The target was a bacterial protein of the ribonuclease HI family, whose members typically cleave the RNA strand of RNA–DNA hybrids. Its site ran from a partly hydrophobic helix, across a cluster of acidic and amide side chains, to an exposed tyrosine on a loop rich in basic residues.

Target sequence: MQKLLINIDGASQGNPGEASIGIVITDGEGRIIEEVSQRIERTTNNIAEYKALIEAAKLAVDYSPQRVIFFTDSQLLANQINGLYRVRKPHLEKLHREAELLLRKLPEWQIRFVEREANYKAHRLAHRALLESATPAEAESLPDRIRQKVSELGAEDQHRVLEFVNRLLEDQKLN

The starting design was a minibinder of 70 residues: PGFTAYEKIELSKLYESLEHLLEMHVDWIKNGGSPENIALVESDIAYTRRSIARIIRAQRLRAEAERRRQ

Co-folded model of the target and the binder:
């Protein structure tokens, strides 16, 4: 394996809250070779971001690549790993040290900040892990499950769903 | 209409980041941080605030559209 491009995202539903990581590993020709969508223990967003990097670095080492580029939409993570920002919080300092030890095993690596829109696949994987691992209260009736999924859409798409439902109802009246 | 579940997660991330950036900004101003470091933090703060504003604006526009339909 010559080159890996790895997108990472950590997500949390609070500070702290239910948390997850999303990872996309792409080879040098743009093919996705691995995806991770995984819940982690309750934590903060910054800890989740570090854990996403740590897990991604572990996976990267196993591929024995010559070069790895990590992409994150966390300015804090990217700047702390690149040495531009100090790591002051003890819990982040421990994770920062763990990440550095793993990254040292790679022959060549970089971490780059990217805007959220450029990191959408890792975002989708992290969010999937959080939202699809519903509690028993969310293992509810089909109408309620539909409602919850629709609530995750933007207003324009919600209107499209409503139009579709209205057409189904009209068709039922004619049958 | 409130924030979507995805927007809530993104806002939580952005506010946590903003908190850290603001703390660093105050610390570097107090302790004589380099102009380059202060400018970097200020740029990151501005980006974070714009990201938050985009999410809030998106929700406001959805709320306005819903009121017009009623």
């Amino acid at each position: 394996m010559q080159k890996l491009l790895i997108n990472i995202d950590g997500a949390s539903q609070g500070n702290p809250g239910e948390a997850s990581i999303g990872i996309v590993i792409t080879d040098g020709e743009g093919r996705i070779i691995e995806e991770v969508s995984q819940r982690i223990e309750r934590t903060t967003n910054n800890i989740a971001e570090y854990k996403a990097l740590i897990e991604a670095a572990k996976l990267a080492v196993d591929y024995s690549p010559q070069r790895v580029i990590f992409f994150t939409d966390s300015q804090l993570l990217a700047n702390q790993i690149n040495g531009l920002y100090r790591v002051r919080k003890p819990h982040l300092e421990k994770l920062h040290r763990e990440a550095e030890l793993l990254l040292r095993k790679l022959p060549e690596w970089q971490i780059r900040f990217v805007e959220r829109e450029a990191n959408y696949k890792a975002h989708r994987l992290a969010h999937r892990a959080l939202l699809e691992s519903a509690t028993p209260a969310e293992a509810e009736s089909l109408p309620d499950r539909i409602r919850q999924k629709v609530s995750e859409l933007g207003a324009e798409d919600q209107h499209r769903v409503l139009e579709f439902v209205n057409r189904l109802l009209e068709d039922q009246k004619l049958n | 209409p409130g924030f979507t579940a995805y927007e809530k997660i993104e806002l939580s991330k952005l506010y946590e980041s903003l908190e850290h950036l603001l703390e660093m900004h105050v610390d570097w101003i107090k302790n004589g941080g380099s102009p380059e470091n202060i400018a970097l933090v200020e740029s990151d703060i501005a980006y974070t605030r714009r990201s938050i504003a985009r999410i809030i604006r998106a929700q406001r526009l959805r709320a306005e559209a819903e009121r017009r339909r009623q």

All structures and outcomes described here were computed predictions, and none came from an experiment.

The binder's first helix lay along the site, reaching from target His127 and Leu131, past Asp9, Glu49 and Asp73, to the loop bearing Tyr85. Its second helix met target Tyr85, Gln75 and their neighbours. Each variant was made from the best design so far, called the baseline, and compared with it.

## Variant 1: positions 9 and 13

Leucine in place of Ile9, with arginine in place of Lys13, was predicted to be harmful. In the baseline, Ile9 rested against target Gln13, His127, Leu130 and Leu131, while Lys13 formed salt bridges with target Asp9, Glu49 and Asp73. The variant could not be placed reliably on the target. Arginine kept the charge, but its broad guanidinium group may have fitted the acidic cluster less well than lysine's compact ammonium group. The mutations were not separated, and neither was kept.

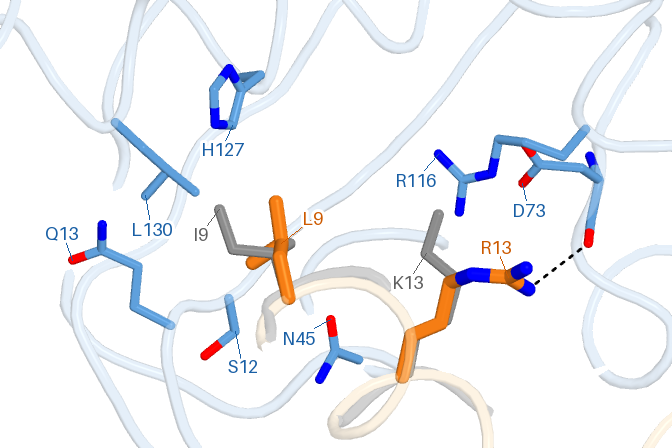
Leucine in place of Ile9 and arginine in place of Lys13, with old side chains gray, new ones orange, and target residues including Gln13, Asp73 and His127 blue. Each close-up shows one of several predicted models, with close polar atoms joined by dashes; the text follows the consensus of the predictions, so the two can differ.

## Variant 2: positions 20 and 28

Isoleucine in place of His20 and phenylalanine in place of Trp28 were together predicted to be harmless. Isoleucine retained histidine's contact with target Leu76, but lost its hydrogen bond to Asn46 and its contact with Lys89. Phenylalanine lay against target Tyr85, as tryptophan had. Elsewhere, binder Met24 reached target Leu76, and binder Asp27 lost its salt bridge to target Arg86. Added nonpolar contact may have offset the polar losses. With no net gain, the baseline stayed.

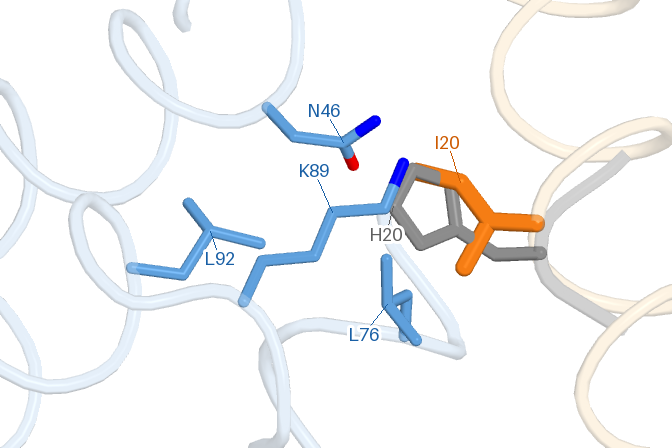
Isoleucine in place of His20, beside target Asn46, Leu76 and Lys89.

## Variant 3: positions 6 and 40

A variant with phenylalanine in place of Tyr6 and methionine in place of Leu40 was predicted to be harmful and was set aside. Tyr6 had leaned on target His127 and Leu131, and Leu40 on target Leu84 and Tyr85, at opposite ends of the site. No dependable arrangement of the new complex emerged, so it remained unclear whether the missing hydroxyl, the more flexible methionine or both were responsible.

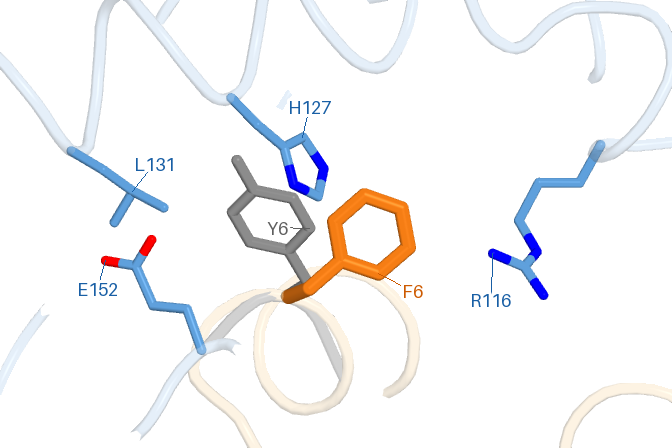
Phenylalanine in place of Tyr6, overlaid near target Arg116, His127 and Leu131.

## Variant 4: positions 10 and 13

Aspartate in place of Glu10, combined with leucine in place of Lys13, was predicted to be harmful. Glu10 had touched target Arg116 and hydrogen-bonded to His127, which a shorter acid might struggle to reach. Leucine could offer no charge to the target carboxylates that had paired with lysine. Both explanations were inferences, since the variant's position on the target was uncertain. The baseline was retained.

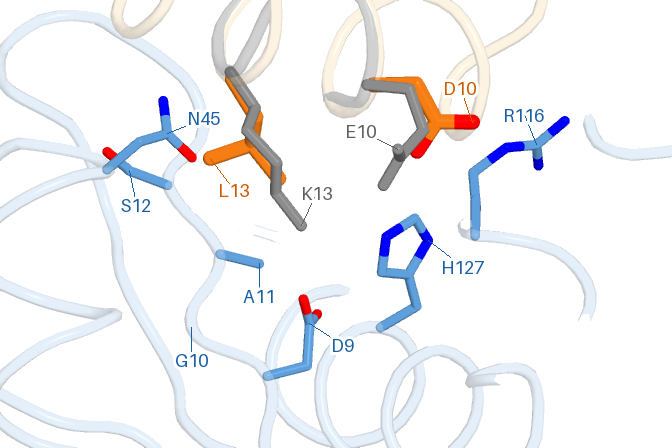
Aspartate in place of Glu10 and leucine in place of Lys13, overlaid near target Asp9, Asn45, Arg116 and His127.

## Variant 5: position 44

On its own, serine in place of Asp44 was predicted to be harmful. From the second helix, the aspartate had hydrogen-bonded to target Asn79 and Tyr85 while lying against Gln75. Serine, shorter and uncharged, probably could not span the same partners. The variant gave no trustworthy model of the interface and was dropped.

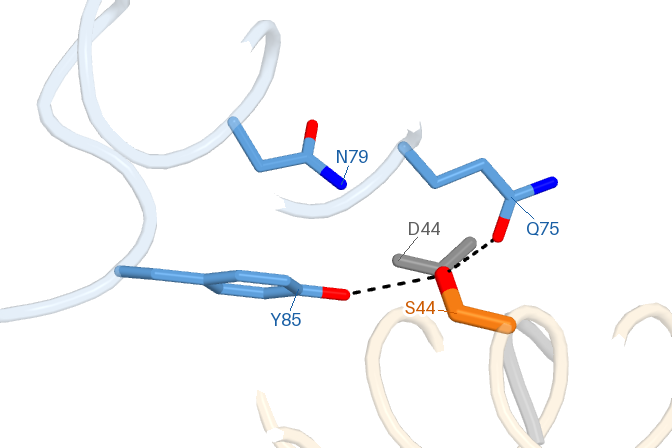
Serine in place of Asp44, with target Gln75, Asn79 and Tyr85.

## Variant 6: positions 9 and 13

Pairing alanine in place of Ile9 with arginine in place of Lys13 was predicted to be harmful, and the baseline stood. The new contacts could not be established. Alanine would be expected to cover less of the surface around target Leu130 and Leu131. Arginine had now appeared in two unfavorable variants, which cast suspicion on it without isolating its effect.

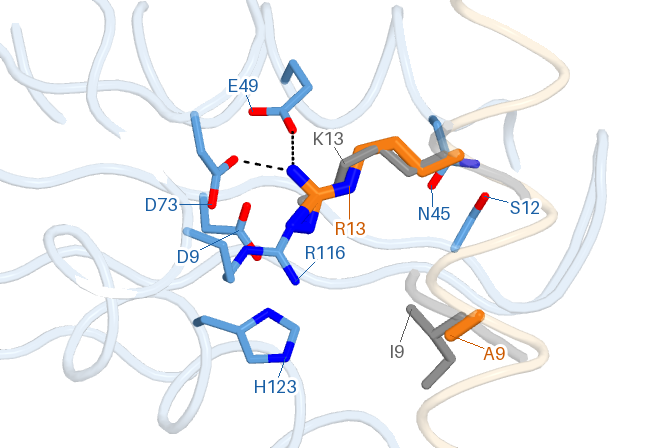
Alanine in place of Ile9 and arginine in place of Lys13, with target Asp9, Asn45, Glu49 and Asp73.

## Variant 7: positions 17 and 23

Asparagine in place of Ser17, alongside methionine in place of Glu23, was predicted to be harmless. Ser17 had no lasting partner, whereas asparagine hydrogen-bonded to target Asn46. Methionine gave up the glutamate's salt bridge with target Lys89 and found no steady replacement. Binder His20 gained a hydrogen bond to that lysine, and binder Glu10 touched target His123. Gains and losses apparently balanced, and the mutations were not carried forward.

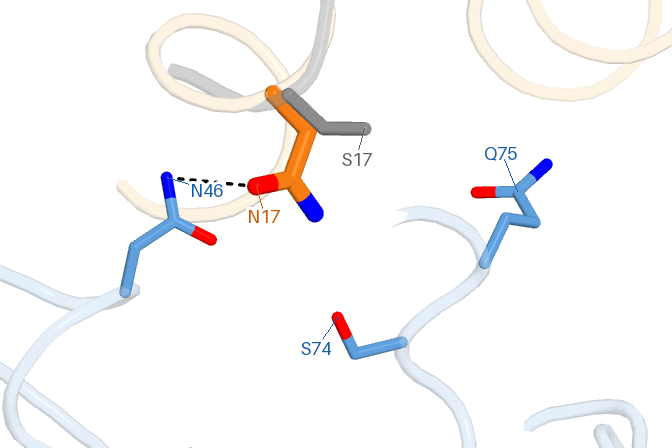
Asparagine in place of Ser17, near target Asn46, Ser74 and Gln75.

## Variant 8: position 69

Lysine in place of Arg69 was predicted to be neutral. Neither side chain, near the end of the second helix, engaged the target consistently, so exchanging one positive group for another plausibly mattered little. A contact appeared between binder Glu10 and target His123, with no evident link to the mutation. The baseline was unchanged.

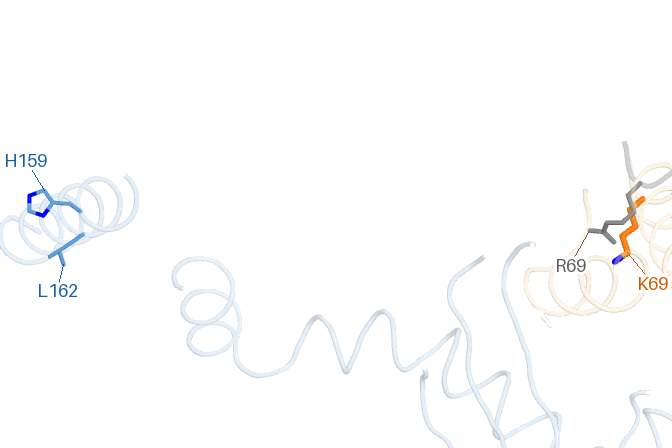
Lysine in place of Arg69, shown with target His159 and Leu162.

## Variant 9: positions 21 and 40

Together, valine in place of Leu21 and tyrosine in place of Leu40 were predicted to be harmful. Both leucines had touched target Tyr85, one from each helix, and Leu40 had also met target Leu84. Valine might have left a gap, or tyrosine might have crowded the loop, but the modelled complex was too uncertain to tell. Both mutations were discarded.

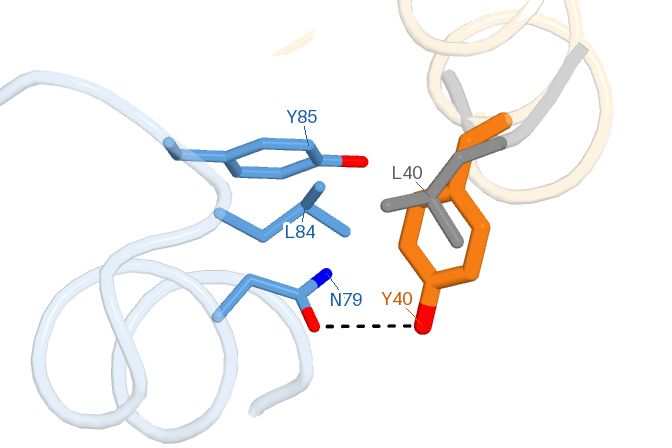
Tyrosine in place of Leu40, beside target Asn79, Leu84 and Tyr85.

## Variant 10: position 16

The single mutation of threonine in place of Glu16 was predicted to be harmful and was not kept. Glutamate had hydrogen-bonded to target Thr44, Asn45 and Asn46, including the backbone of both asparagines. A carboxylate suits such a gathering of hydrogen-bond donors. The variant lacked a convincing placement, but short, neutral threonine presumably could not reproduce that network.

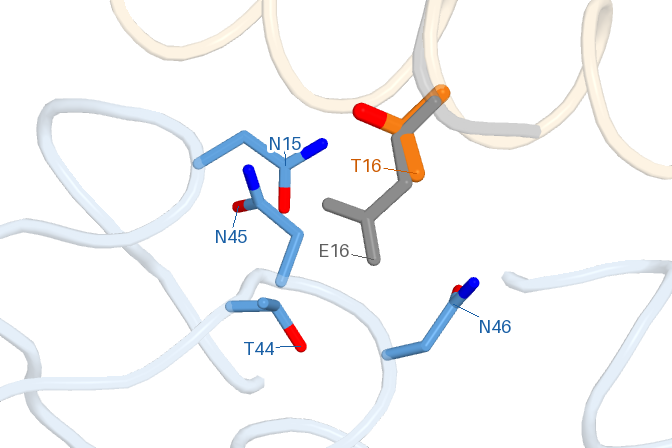
Threonine in place of Glu16, overlaid near target Thr44, Asn45 and Asn46.

## Variant 11: positions 4 and 13

Leucine in place of Thr4, with glutamate in place of Lys13, was predicted to be harmful. Thr4 sat in a loop without a regular target partner. Charge reversal at position 13 therefore seemed the likelier cause, as it would point an acid toward target Asp9, Glu49 and Asp73. No reliable structure was available to support this, and the baseline remained.

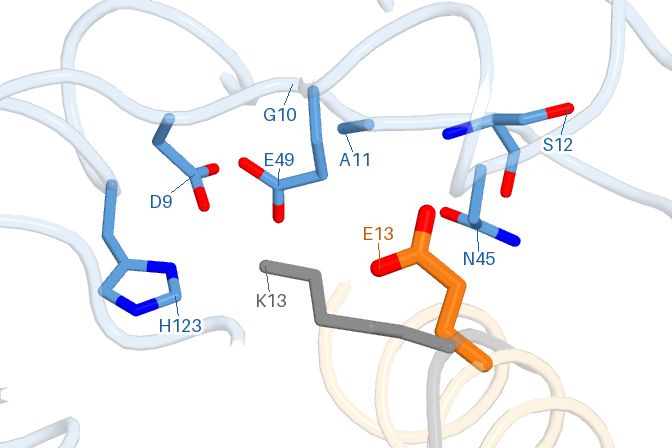
Glutamate in place of Lys13, overlaid near target Asp9, Asn45 and Glu49.

## Variant 12: position 44

Glutamate in place of Asp44 was predicted to be severely harmful and was rejected. The charge was preserved and the side chain grew by only a methylene group, yet the binder no longer had a well-defined position. Taken with the serine variant, this suggested that target Gln75, Asn79 and Tyr85 favored a carboxylate held at aspartate's particular reach.

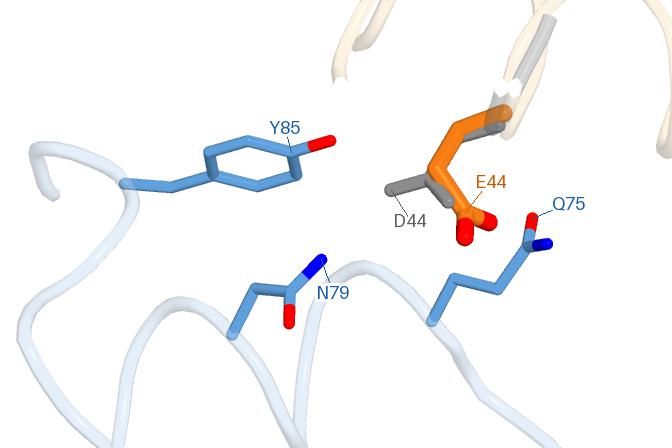
Glutamate in place of Asp44, overlaid near target Gln75, Asn79 and Tyr85.

## Variant 13: positions 9 and 28

Leucine in place of Ile9, with tyrosine in place of Trp28, was predicted to be helpful. Leucine kept the contacts with target Gln13, His127 and Leu130, though not Leu131. Where tryptophan had rested on target Tyr85, tyrosine lay against Arg86 and hydrogen-bonded to its backbone. That bond was a plausible source of the gain, although neither mutation was tried alone. Leucine's acceptance here also pointed toward arginine as the difficulty in the first variant. Both mutations entered the baseline.

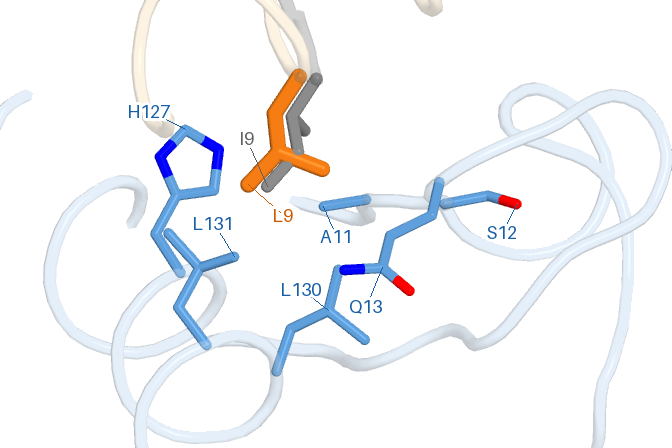
Leucine in place of Ile9, among target Gln13, His127, Leu130 and Leu131.

## Variant 14: position 16

Aspartate in place of Glu16 was predicted to be harmful. It still hydrogen-bonded to target Asn45 and now touched Asn15, but the bonds to Thr44, Asn46 and the backbone were gone. Binder Ala5 also lost contact with target Leu131, and binder Arg54 came near the like charge of target Arg116. As with threonine, the side chain seemed too short for the full network, so Glu16 stayed.

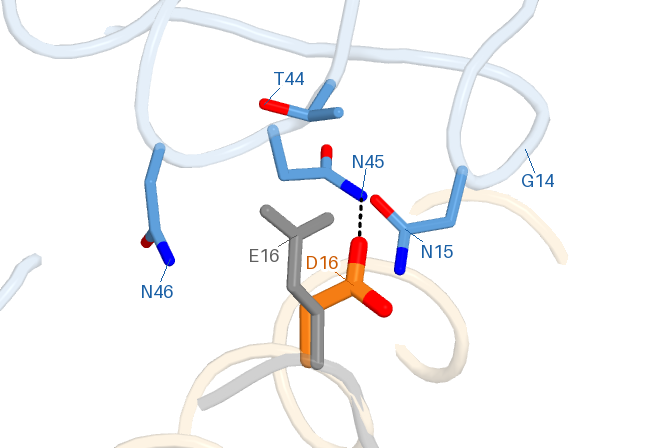
Aspartate in place of Glu16, with target Asn15, Thr44, Asn45 and Asn46.

## Variant 15: position 20

Introduced alone, glutamate in place of His20 was predicted to be helpful. In the baseline, histidine simply rested against target Leu76 and Lys89. Glutamate preserved both contacts and added a salt bridge to the lysine. Farther away, binder Tyr6 met target Glu140, and binder Glu10 lost a hydrogen bond to target His123. Charge pairing was the likeliest explanation, consistent with the lack of gain in the variant carrying isoleucine here. This design became the baseline.

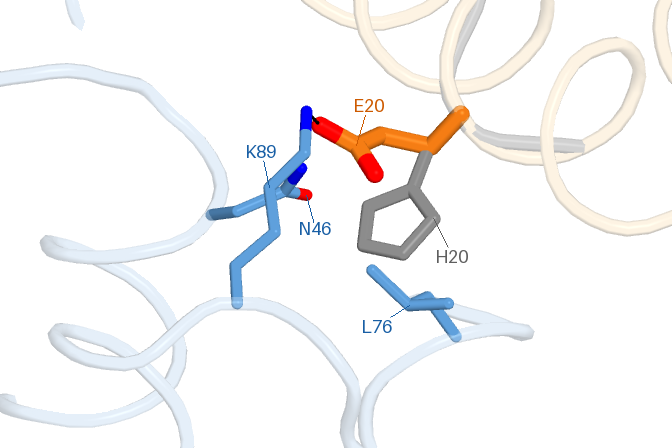
Glutamate in place of His20, overlaid near target Asn46, Leu76 and Lys89.

## Variant 16: positions 5 and 24

The combination of asparagine in place of Ala5 and tryptophan in place of Met24 was predicted to be very harmful. Asparagine made fuller contact with target Leu131, which alanine had only grazed. Tryptophan lay against target Arg86 and Arg88, abandoning methionine's contact with Tyr85. Binder Tyr28 lost its hydrogen bond to the backbone of target Arg86, binder Ser12 lost its bond to the backbone of the target's own Ser12, and binder Tyr6 parted from target Glu140. The bulky indole may have shifted the binder, though a role for asparagine could not be excluded. Neither was adopted.

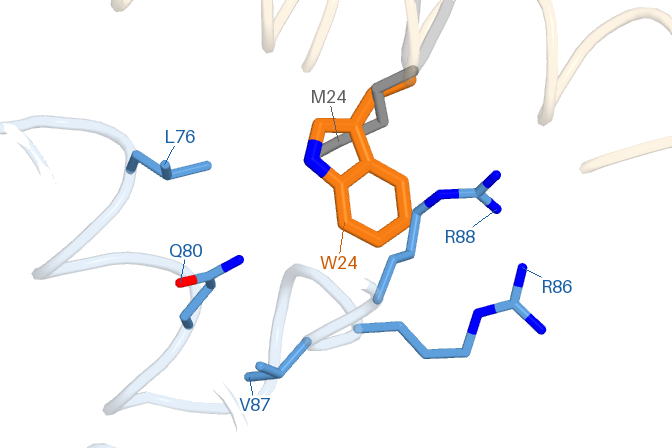
Tryptophan in place of Met24, overlaid near target Leu76, Arg86 and Arg88.

## Variant 17: positions 21 and 41

Phenylalanine in place of Leu21 and leucine in place of Val41 were jointly predicted to be helpful. Leu21 had touched only target Tyr85, whereas the aromatic ring also reached Gln75 and Leu76. Leu41 kept valine's contact with target Tyr85 and added a hydrogen bond to it through the binder's backbone. Binder Met24 gained contact with target Leu76, while binder Tyr6 lost target Glu140. The larger side chains probably filled the space around the target's tyrosine more completely, though their separate shares were unknown. Both were kept.

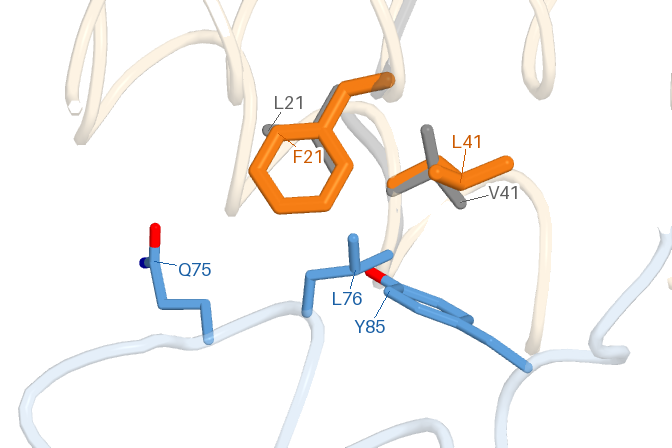
Phenylalanine in place of Leu21 and leucine in place of Val41, with target Gln75, Leu76 and Tyr85.

The best design overall carried Leu9, Glu20, Phe21, Tyr28 and Leu41. It was predicted to be far better than the starting design, and its interface was modelled with confidence.

Final sequence: PGFTAYEKLELSKLYESLEEFLEMHVDYIKNGGSPENIALLESDIAYTRRSIARIIRAQRLRAEAERRRQ

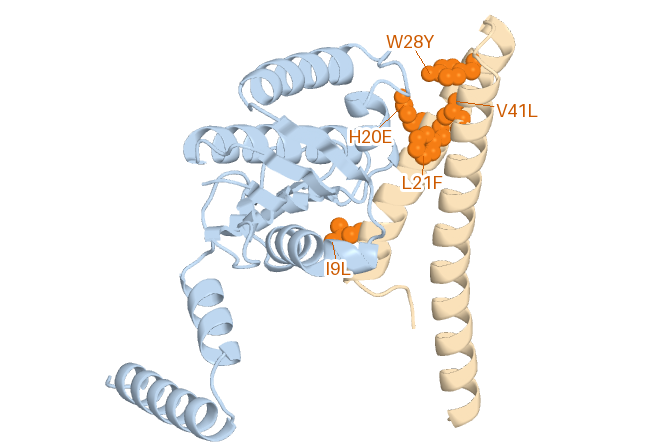
The whole final complex, with the target pale blue, the binder pale orange and the side chains that differ from the start as orange spheres.

For this target, the predictions favored polar side chains matched in both charge and length. Binder Glu16 reached the donors of target Thr44, Asn45 and Asn46, and binder Asp44 fitted target Gln75, Asn79 and Tyr85. Lysine at binder position 13 suited the acidic cluster, although its replacements were only examined alongside other mutations. An acid at position 20 complemented target Lys89.

Around these residues, the predictions favored an aliphatic side chain at position 9 against the target's helix, and nonpolar residues at positions 21, 24, 40 and 41 around target Tyr85. Paired mutations supported phenylalanine at 21 with leucine at 41, and leucine at 9 with a tyrosine at 28 able to bond to the target's backbone. The predictions argued against replacing Lys13, shortening Glu16 or changing the reach of Asp44, even with the charge preserved, and, less certainly, against large aromatic side chains at positions 24 and 40.